Nanobody substitutions against ribosomal protein bL17c

The target is large ribosomal subunit protein bL17c from Haematococcus lacustris, possibly a single domain of it.

Target sequence: MMRHGNKVKHLGRPADQRKALIRGLVTQLLTHGAIRTTKIKAKVIRPFAEHMITLAKQGTLHARRQAMAFVYDKTLVGRLFEGVQERYGERNGGYTRIKTEPFLRRGDAAEMAIIELV

Starting nanobody, numbered sequentially along the chain: QVQLVESGGGLVQAGGSLRLSCAASGSKISRARTGWYRQAPGKQRELVAAIGIFGGIDYADSVKGRFTLSRDNAKNTVYLQMNSLKPEDTAVYYCNVHSDDDYWGQGTQVTVSS

A model of the two together, with the target as the first chain:
């Protein structure tokens, strides 16, 4: 006998949904060089984006497999690994910059920011 | 602010060539995805060619082998070499720089007569 008082748990956990959002935003950032998002999301994705660049600088097969598992666009991973030394070979960290915007987004008053690759 | 100035458009006979230039100011094109889109009358704006920040170039299938995108970082300028032009290439060509936002030039007309 089915009881309406029991709640069926949602597909996907908050952690899984958060990881998918982070992976998507990092993929967009690496594709375009800059994205506009909320300040909170920009701060959350920064260490993941910089980790992908660090993996590319290592250049090993293991590092590539890690990046391939995280970044949705597999062609982008190849381009990142092929191009990273020219852009970041002489830089140790600090691969991103966050610029906060002076105006809040309509509707939810979210603080907005641009995160960009240096 | 970011300003984009396109040049090099014009009228050309089928089979001919043109070279488009887009000079950028207020943004370093080496730090942004940069390229060209085109829009024919009554059609949606479509990608022609773009160079990513890590050097990869994406071409529309319809232009592969005929068009070549290149970049001169010292002049902050992106070029589109268009060879073997066809009447179907007739459109307004727009330079695009994607950095903190999408920036567009005013467009340059390319007309290919049969």
């Amino acid at each position: 006998m089915m009881r309406h008082g029991n709640k069926v748990k949602h597909l996907g956990r908050p952690a899984d949904q958060r990881k998918a959002l982070i992976r998507g935003l990092v993929t967009q950032l690496l594709t375009h060089g800059a994205i506009r998002t909320t300040k909170i999301k920009a701060k959350v994705i920064r260490p993941f984006a910089e980790h992908m660049i660090t993996l590319a600088k290592q250049g090993t097969l293991h590092a590539r497999r890690q990046a391939m598992a995280f970044v949705y666009d597999k062609t982008l991973v190849g381009r990142l690994f092929e191009g990273v030394q020219e852009r970041y070979g002489e830089r140790n960290g600090g691969y991103t910059r966050i610029k906060t915007e002076p105006f809040l987004r309509r509707g939810d008053a979210a603080e907005m920011a641009i995160i960009e690759l240096v | 602010q970011v300003q984009l100035v396109e040049s090099g458009g014009g009228l050309v006979q089928a089979g001919g060539s043109l070279r488009l230039s887009c000079a950028a100011s207020g943004s370093k094109i080496s730090r942004a995805r940069t390229g060209w889109y085109r829009q024919a009358p009554g059609k949606q704006r479509e990608l022609v060619a773009a160079i990513g920040i890590f050097g990869g170039i994406d071409y529309a299938d319809s232009v592969k082998g005929r068009f070549t995108l290149s970049r001169d970082n010292a002049k902050n300028t992106v070029y589109l070499q268009m060879n073997s032009l066809k009447p179907e290439d007739t459109a307004v060509y727009y330079c695009n720089v994607h950095s903190d936002d999408d920036y567009w030039g005013q467009g340059t007309q390319v007309t290919v007569s049969s």

All structures and outcomes here come from computed predictions, not from measurements.

What does D100G, in the nanobody's CDR3, do to the starting design?

Result: The mutant is predicted to bind better and becomes the parent sequence. D100 only grazes target A34 and I114, and glycine adds faint contacts with target I35 and R36. These explain little, but a small, flexible residue may sit more easily against these strands.

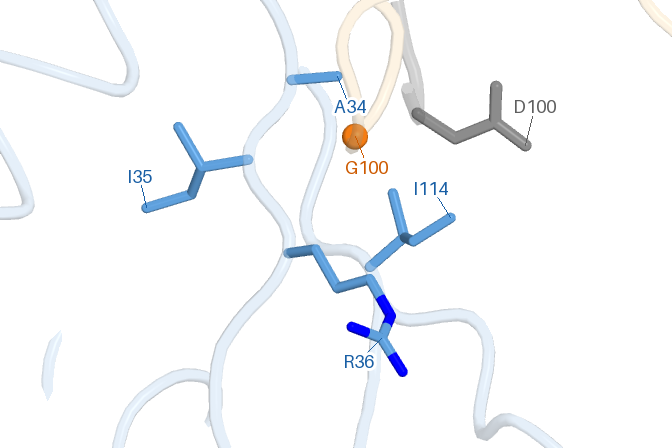
D100G beside target A34, I35, R36 and I114, with the old side chain in gray, the new one in orange and target residues in blue. In every panel, a dashed line is a polar contact in that particular model; the text counts only contacts that most of the models share.

How does F54Y, in CDR2, compare with this parent sequence?

Result: It is predicted to be highly damaging and is discarded. F54 nestles among target L30, L80, G83, R87, Y88 and L117, whereas the mutant cannot be placed reliably on the target. The added hydroxyl may be hard to accommodate in this largely nonpolar pocket.

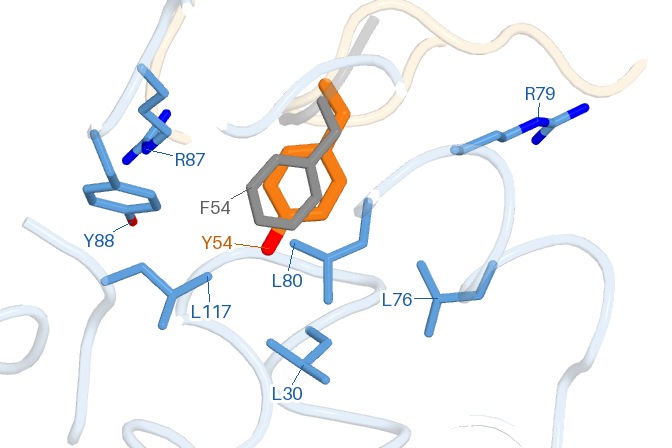
F54Y with target L30, L80, R87, Y88 and L117.

What happens with R31N, in CDR1?

Result: This substitution is expected to enhance affinity and is carried forward. R31 lies near two other positive residues, target R87 and R97, while neutral asparagine hydrogen-bonds to R87. Less repulsion may help in this setting, although the contacts alone cannot establish the cause.

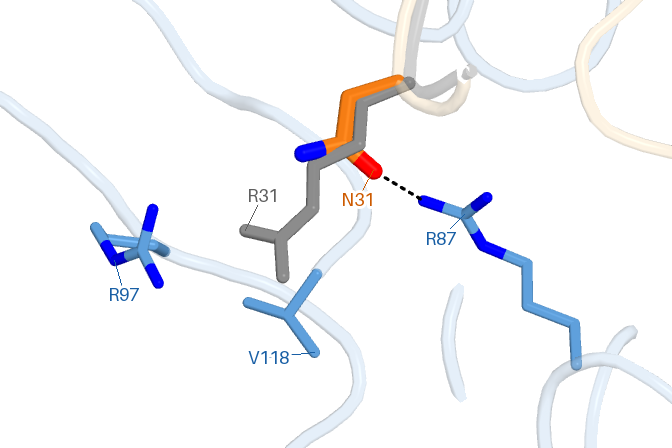
R31N with target R87, R97 and V118.

What is the combined effect of N31S and R33T in CDR1 and F54Y in CDR2?

Result: The trio is computed to be very unfavorable, so the parent sequence stays. In the parent, N31 bonds to target R87, R33 rests against target H32 and shares a backbone hydrogen bond with it, and F54 occupies its pocket. The mutant yields no trustworthy complex, and the blame cannot be divided among the substitutions.

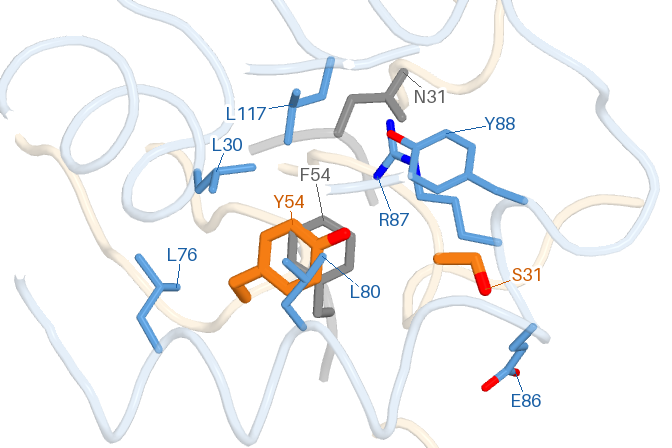
F54Y and N31S with target residues including L30, L80, R87 and Y88.

How does N31K fare alone?

Result: Much worse binding is predicted, and N31 is kept. Lysine only brushes target R87 and V118, without asparagine's hydrogen bond. Elsewhere, the backbone of binder I57 loses its bond to target R79, suggesting that the disturbance reaches CDR2.

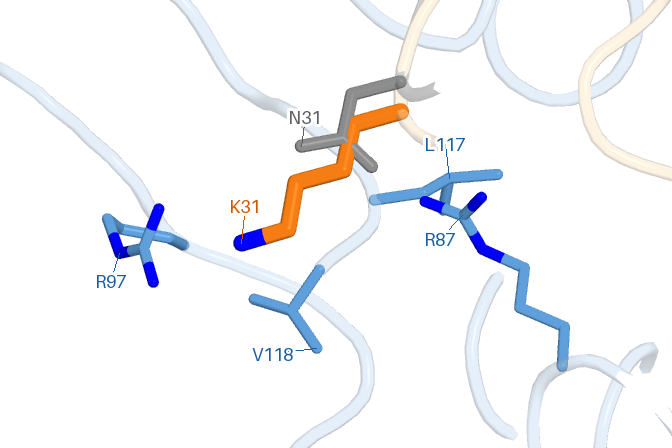
N31K with target R87, R97, L117 and V118.

What does F54Y do alone, now that the parent sequence carries N31?

Result: Again it is predicted to be severely deleterious and is dropped. Phenylalanine's pocket contacts give way to an uncertain placement of the whole binder. The same outcome in both backgrounds points to the hydroxyl itself.

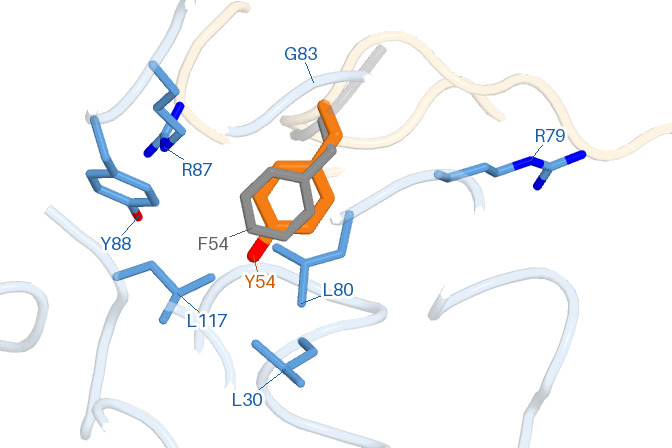
F54Y with target L30, L80, G83, R87, Y88 and L117.

What about G56D, also in CDR2?

Result: It is expected to reduce affinity sharply and is not kept. G56 lightly touches target R79, and aspartate might seem a natural partner for that arginine, yet no dependable complex emerges. The loop may need glycine's small size or its unusual backbone freedom.

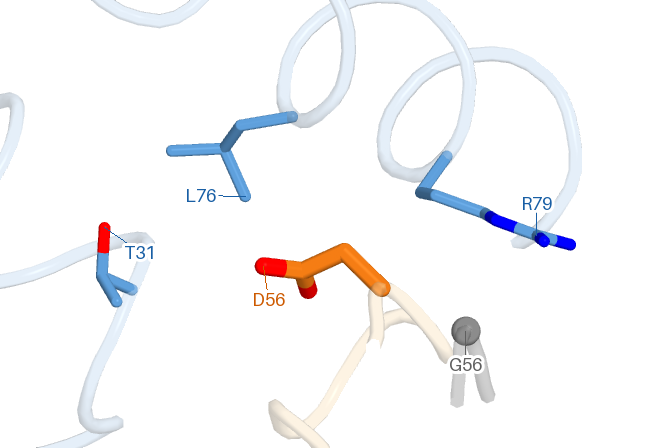
G56D with target T31, L76 and R79.

How does A32D, in CDR1, affect the design?

Result: The mutant is predicted to bind worse, so alanine stays. Both residues make only marginal contact with target H32. Binder G100 gains a backbone hydrogen bond with target R36, but binder D101 loses its salt bridge to R36, and N31 its bond to target R87. The effect therefore seems indirect, perhaps through shifted loops.

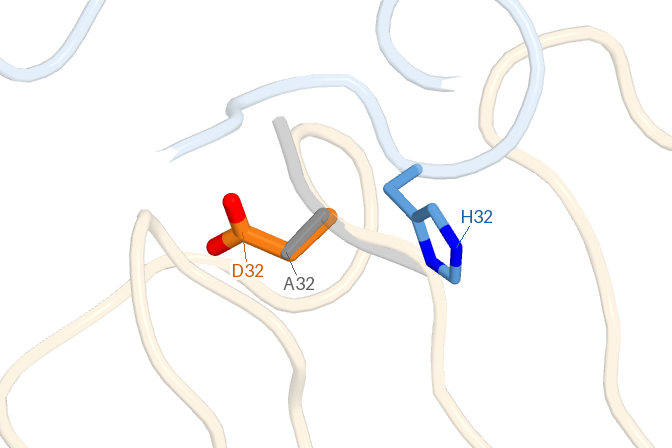
A32D beside target H32.

What follows from F54I?

Result: The substitution is computed to be strongly unfavorable and is rejected. With isoleucine in place of the pocket-filling ring, the binder has no reliable position on the target. Being hydrophobic is apparently not enough, and a broad, flat side chain may be needed.

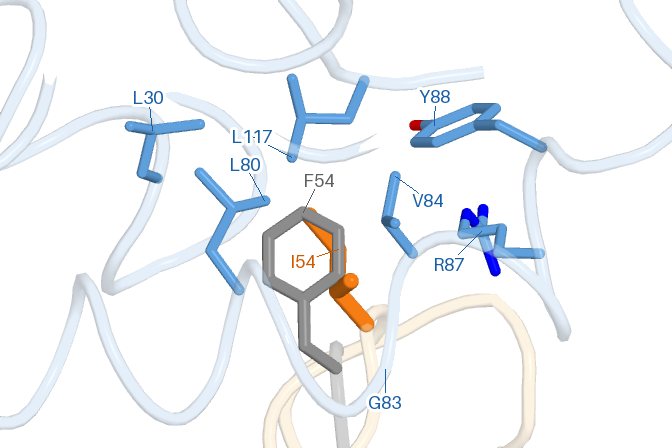
F54I with target L30, L80, V84, R87, Y88 and L117.

And from F54G?

Result: This mutant is predicted to bind far worse, and F54 remains. The binder adopts a different orientation, in which the G54 backbone hydrogen-bonds to the backbone of target T31 and to target R79. These bonds seem a poor replacement for the ring's packing.

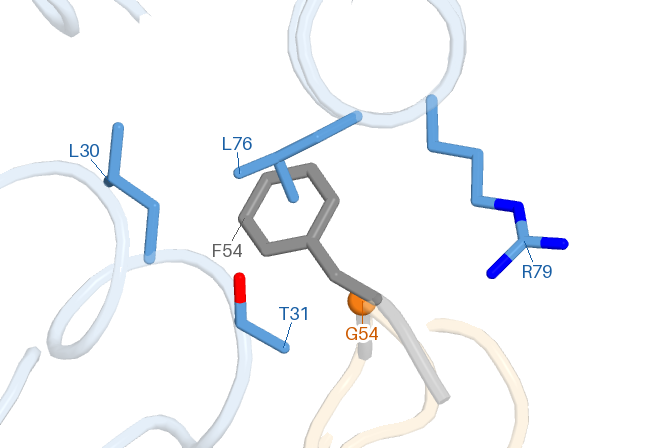
F54G with target L30, T31, L76 and R79, the old binder overlaid on the new pose.

What does I57N do in CDR2?

Result: It is predicted to be deleterious and is set aside. The backbone of I57 hydrogen-bonds to target R79, which N57 merely skims. Binder F54 also loses contact with target G83, and binder R33 comes near the like charge of R79. Isoleucine may help hold the loop in shape for that backbone bond.

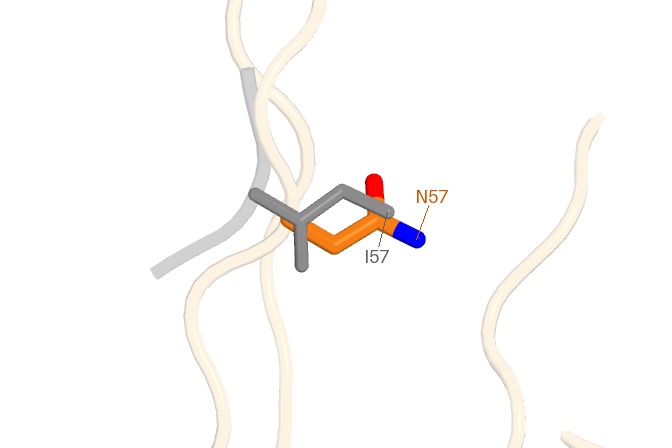
I57N, with no target residue close enough to be drawn.

How does N31S behave on its own?

Result: A large drop in affinity is expected, and the parent sequence is unchanged. Serine hydrogen-bonds to target R87 just as asparagine does, so that bond cannot by itself explain the preference for N31. As with N31K, binder I57 loses its backbone bond to target R79.

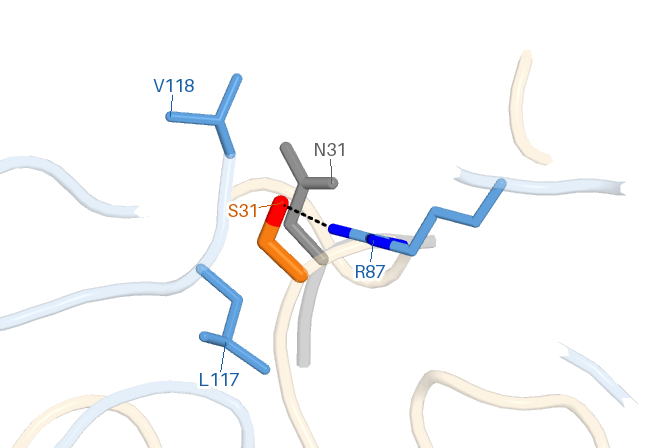
N31S with target R87, L117 and V118.

What is the effect of I53Y, in CDR2?

Result: It is computed to be unfavorable and is not adopted. Tyrosine keeps isoleucine's packing against target G33 and L117, adds packing and a backbone hydrogen bond with target R87, and bonds to target Y88 and the V118 backbone. However, binder N31 loses its bond to R87, binder H98 loses its bond to the target A34 backbone, and binder R71 approaches R87's positive charge. The bulky ring may gain its contacts at the expense of the wider fit.

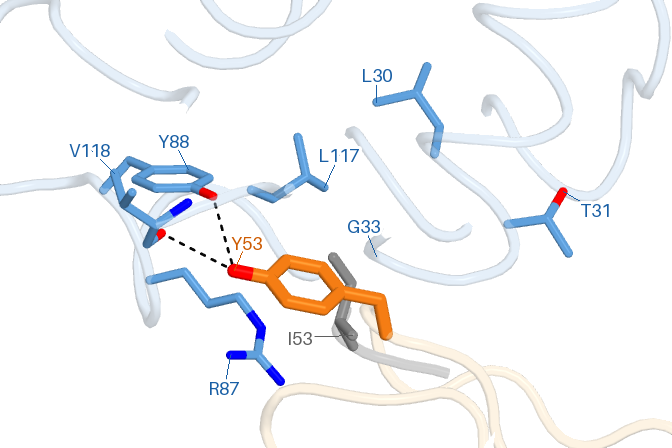
I53Y with target G33, R87, Y88, L117 and V118.

How does I53P compare?

Result: Proline is predicted to be advantageous, and this mutant becomes the parent sequence. It retains contact with target G33 and L117, extends the packing to target T31 and H32, and gains a backbone hydrogen bond to target R87. Its compact, rigid ring may settle CDR2 without displacing its neighbors.

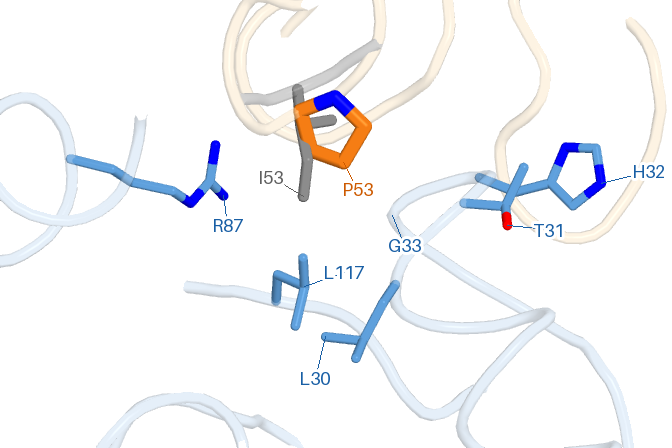
I53P with target T31, H32, G33, R87 and L117.

What happens with R33Q, in CDR1?

Result: It is predicted to be very damaging, so R33 is retained. Glutamine preserves the packing and backbone bond with target H32, adds another hydrogen bond to it, and removes a positive charge near target R79. Those local changes do not explain the outcome, but binder I57 again loses its bond to R79.

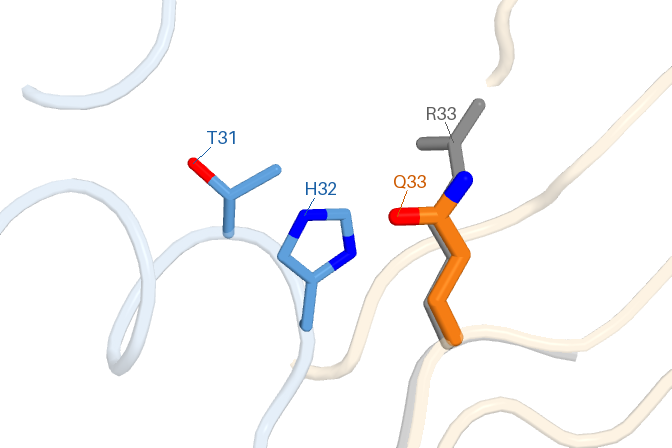
R33Q with target T31 and H32.

And with R33T?

Result: This mutant is also predicted to bind much worse and is discarded. Threonine keeps the backbone bond with target H32 and bonds to the target T31 backbone, but no longer packs against H32. Binder F54 trades contact with target G83 for R79, while binder I57 and D58 lose their hydrogen bond and salt bridge to R79. Arginine's long side chain may help keep CDR2 positioned.

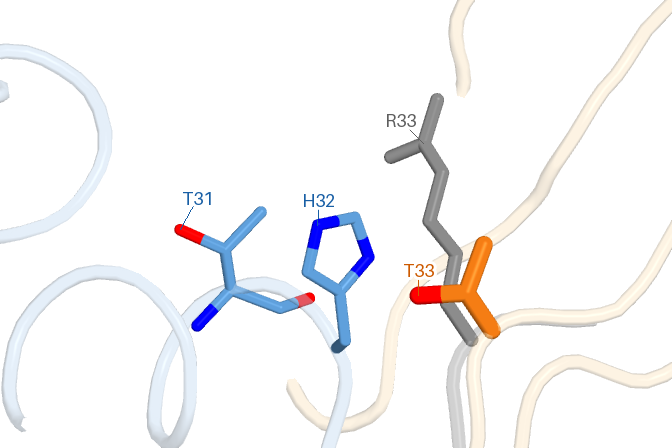
R33T with target T31 and H32.

What do N31R, P53I and the CDR3 substitution H98Y do together?

Result: They are expected to reduce affinity greatly, and none is kept. R31 exchanges the bond to target R87 for proximity to positively charged target R97. Binder I53 lacks proline's contacts with target T31, H32 and R87, while Y98 lies against H32 as histidine does. Two earlier predicted gains are reversed here, so the effect of H98Y alone is unknown.

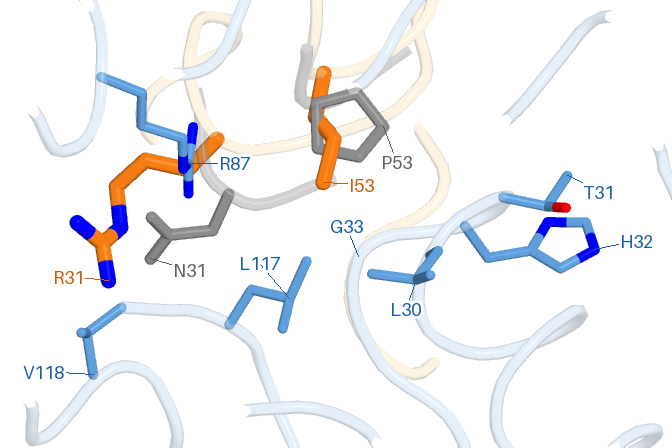
P53I and N31R with target T31, H32, G33, R87 and L117.

What about N31K and F54W together with S99L in CDR3?

Result: The combination is predicted to be beneficial, and all three enter the parent sequence. Tryptophan keeps phenylalanine's pocket contacts, adds target I53, R79 and V84, and hydrogen-bonds to the target L30 backbone. L99, like serine, only grazes target A34 and I114. K31 gives up the bond to target R87 and sits near target R97, while binder D101 comes near target E101, both pairings of like charge. Fuller pocket packing is a plausible source of the gain, especially as N31K alone was computed to be unfavorable earlier, but no mutant isolates F54W.

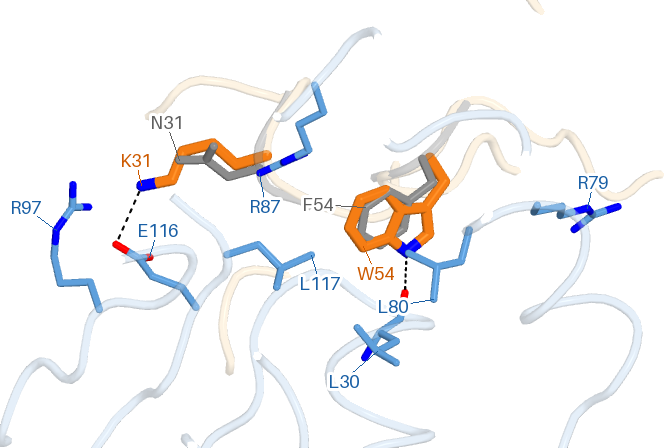
F54W and N31K with target L30, R79, L80, R87, R97 and L117.

How does G100M, in CDR3, fare?

Result: It is computed to be highly unfavorable, and glycine stays. Methionine packs against target I114 in place of glycine's light contacts with target A34, I35, R36 and I114, and binder D101 is no longer near target E101. Neither change explains the loss, though it fits a need for a small or flexible residue here.

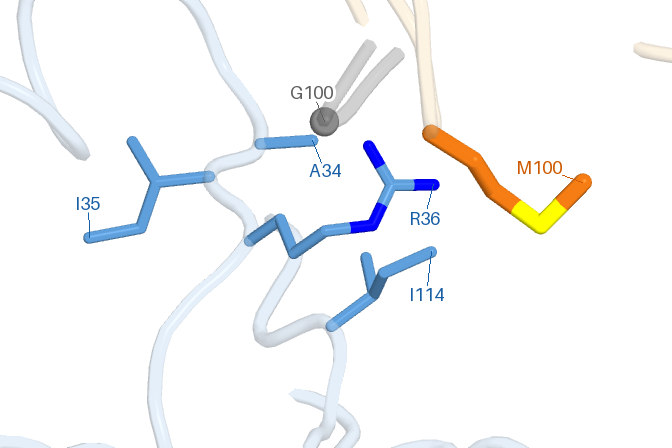
G100M with target A34, I35, R36 and I114.

The best design overall differs from the start by R31K, I53P, F54W, S99L and D100G. It is predicted to bind far better than the starting nanobody, with a confidently modelled interface.

Final sequence: QVQLVESGGGLVQAGGSLRLSCAASGSKISKARTGWYRQAPGKQRELVAAIGPWGGIDYADSVKGRFTLSRDNAKNTVYLQMNSLKPEDTAVYYCNVHLGDDYWGQGTQVTVSS

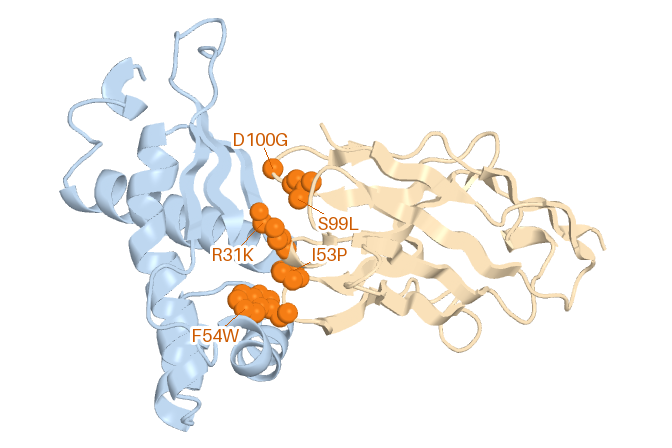
The final complex, with the target in pale blue, the binder in pale orange and side chains that differ from the start as orange spheres.

Against this target, the predictions favor an interface centered on CDR2. Binder position 54 needs a broad aromatic side chain, phenylalanine or the final design's tryptophan, in the pocket around target L30, L80, Y88 and L117. Compact proline suits position 53, against target T31 to G33. Binder G56, I57 and D58 face target R79, and every mutant seen to lose the I57 backbone bond is predicted to bind worse. Binder R33 and H98 lie against target H32, the S30 backbone bonds to target R87, and glycine is preferred at 100. Position 31 depends on context: asparagine does best among the single substitutions, while lysine is carried alongside W54 and L99.

The predictions argue against tyrosine, isoleucine or glycine at 54, tyrosine at 53, serine at 31, shorter polar residues at 33, aspartate at 32 or 56, asparagine at 57, and aspartate or methionine at 100. They favor preserving the overall fit of the loops over adding a hydrogen bond that costs contacts elsewhere.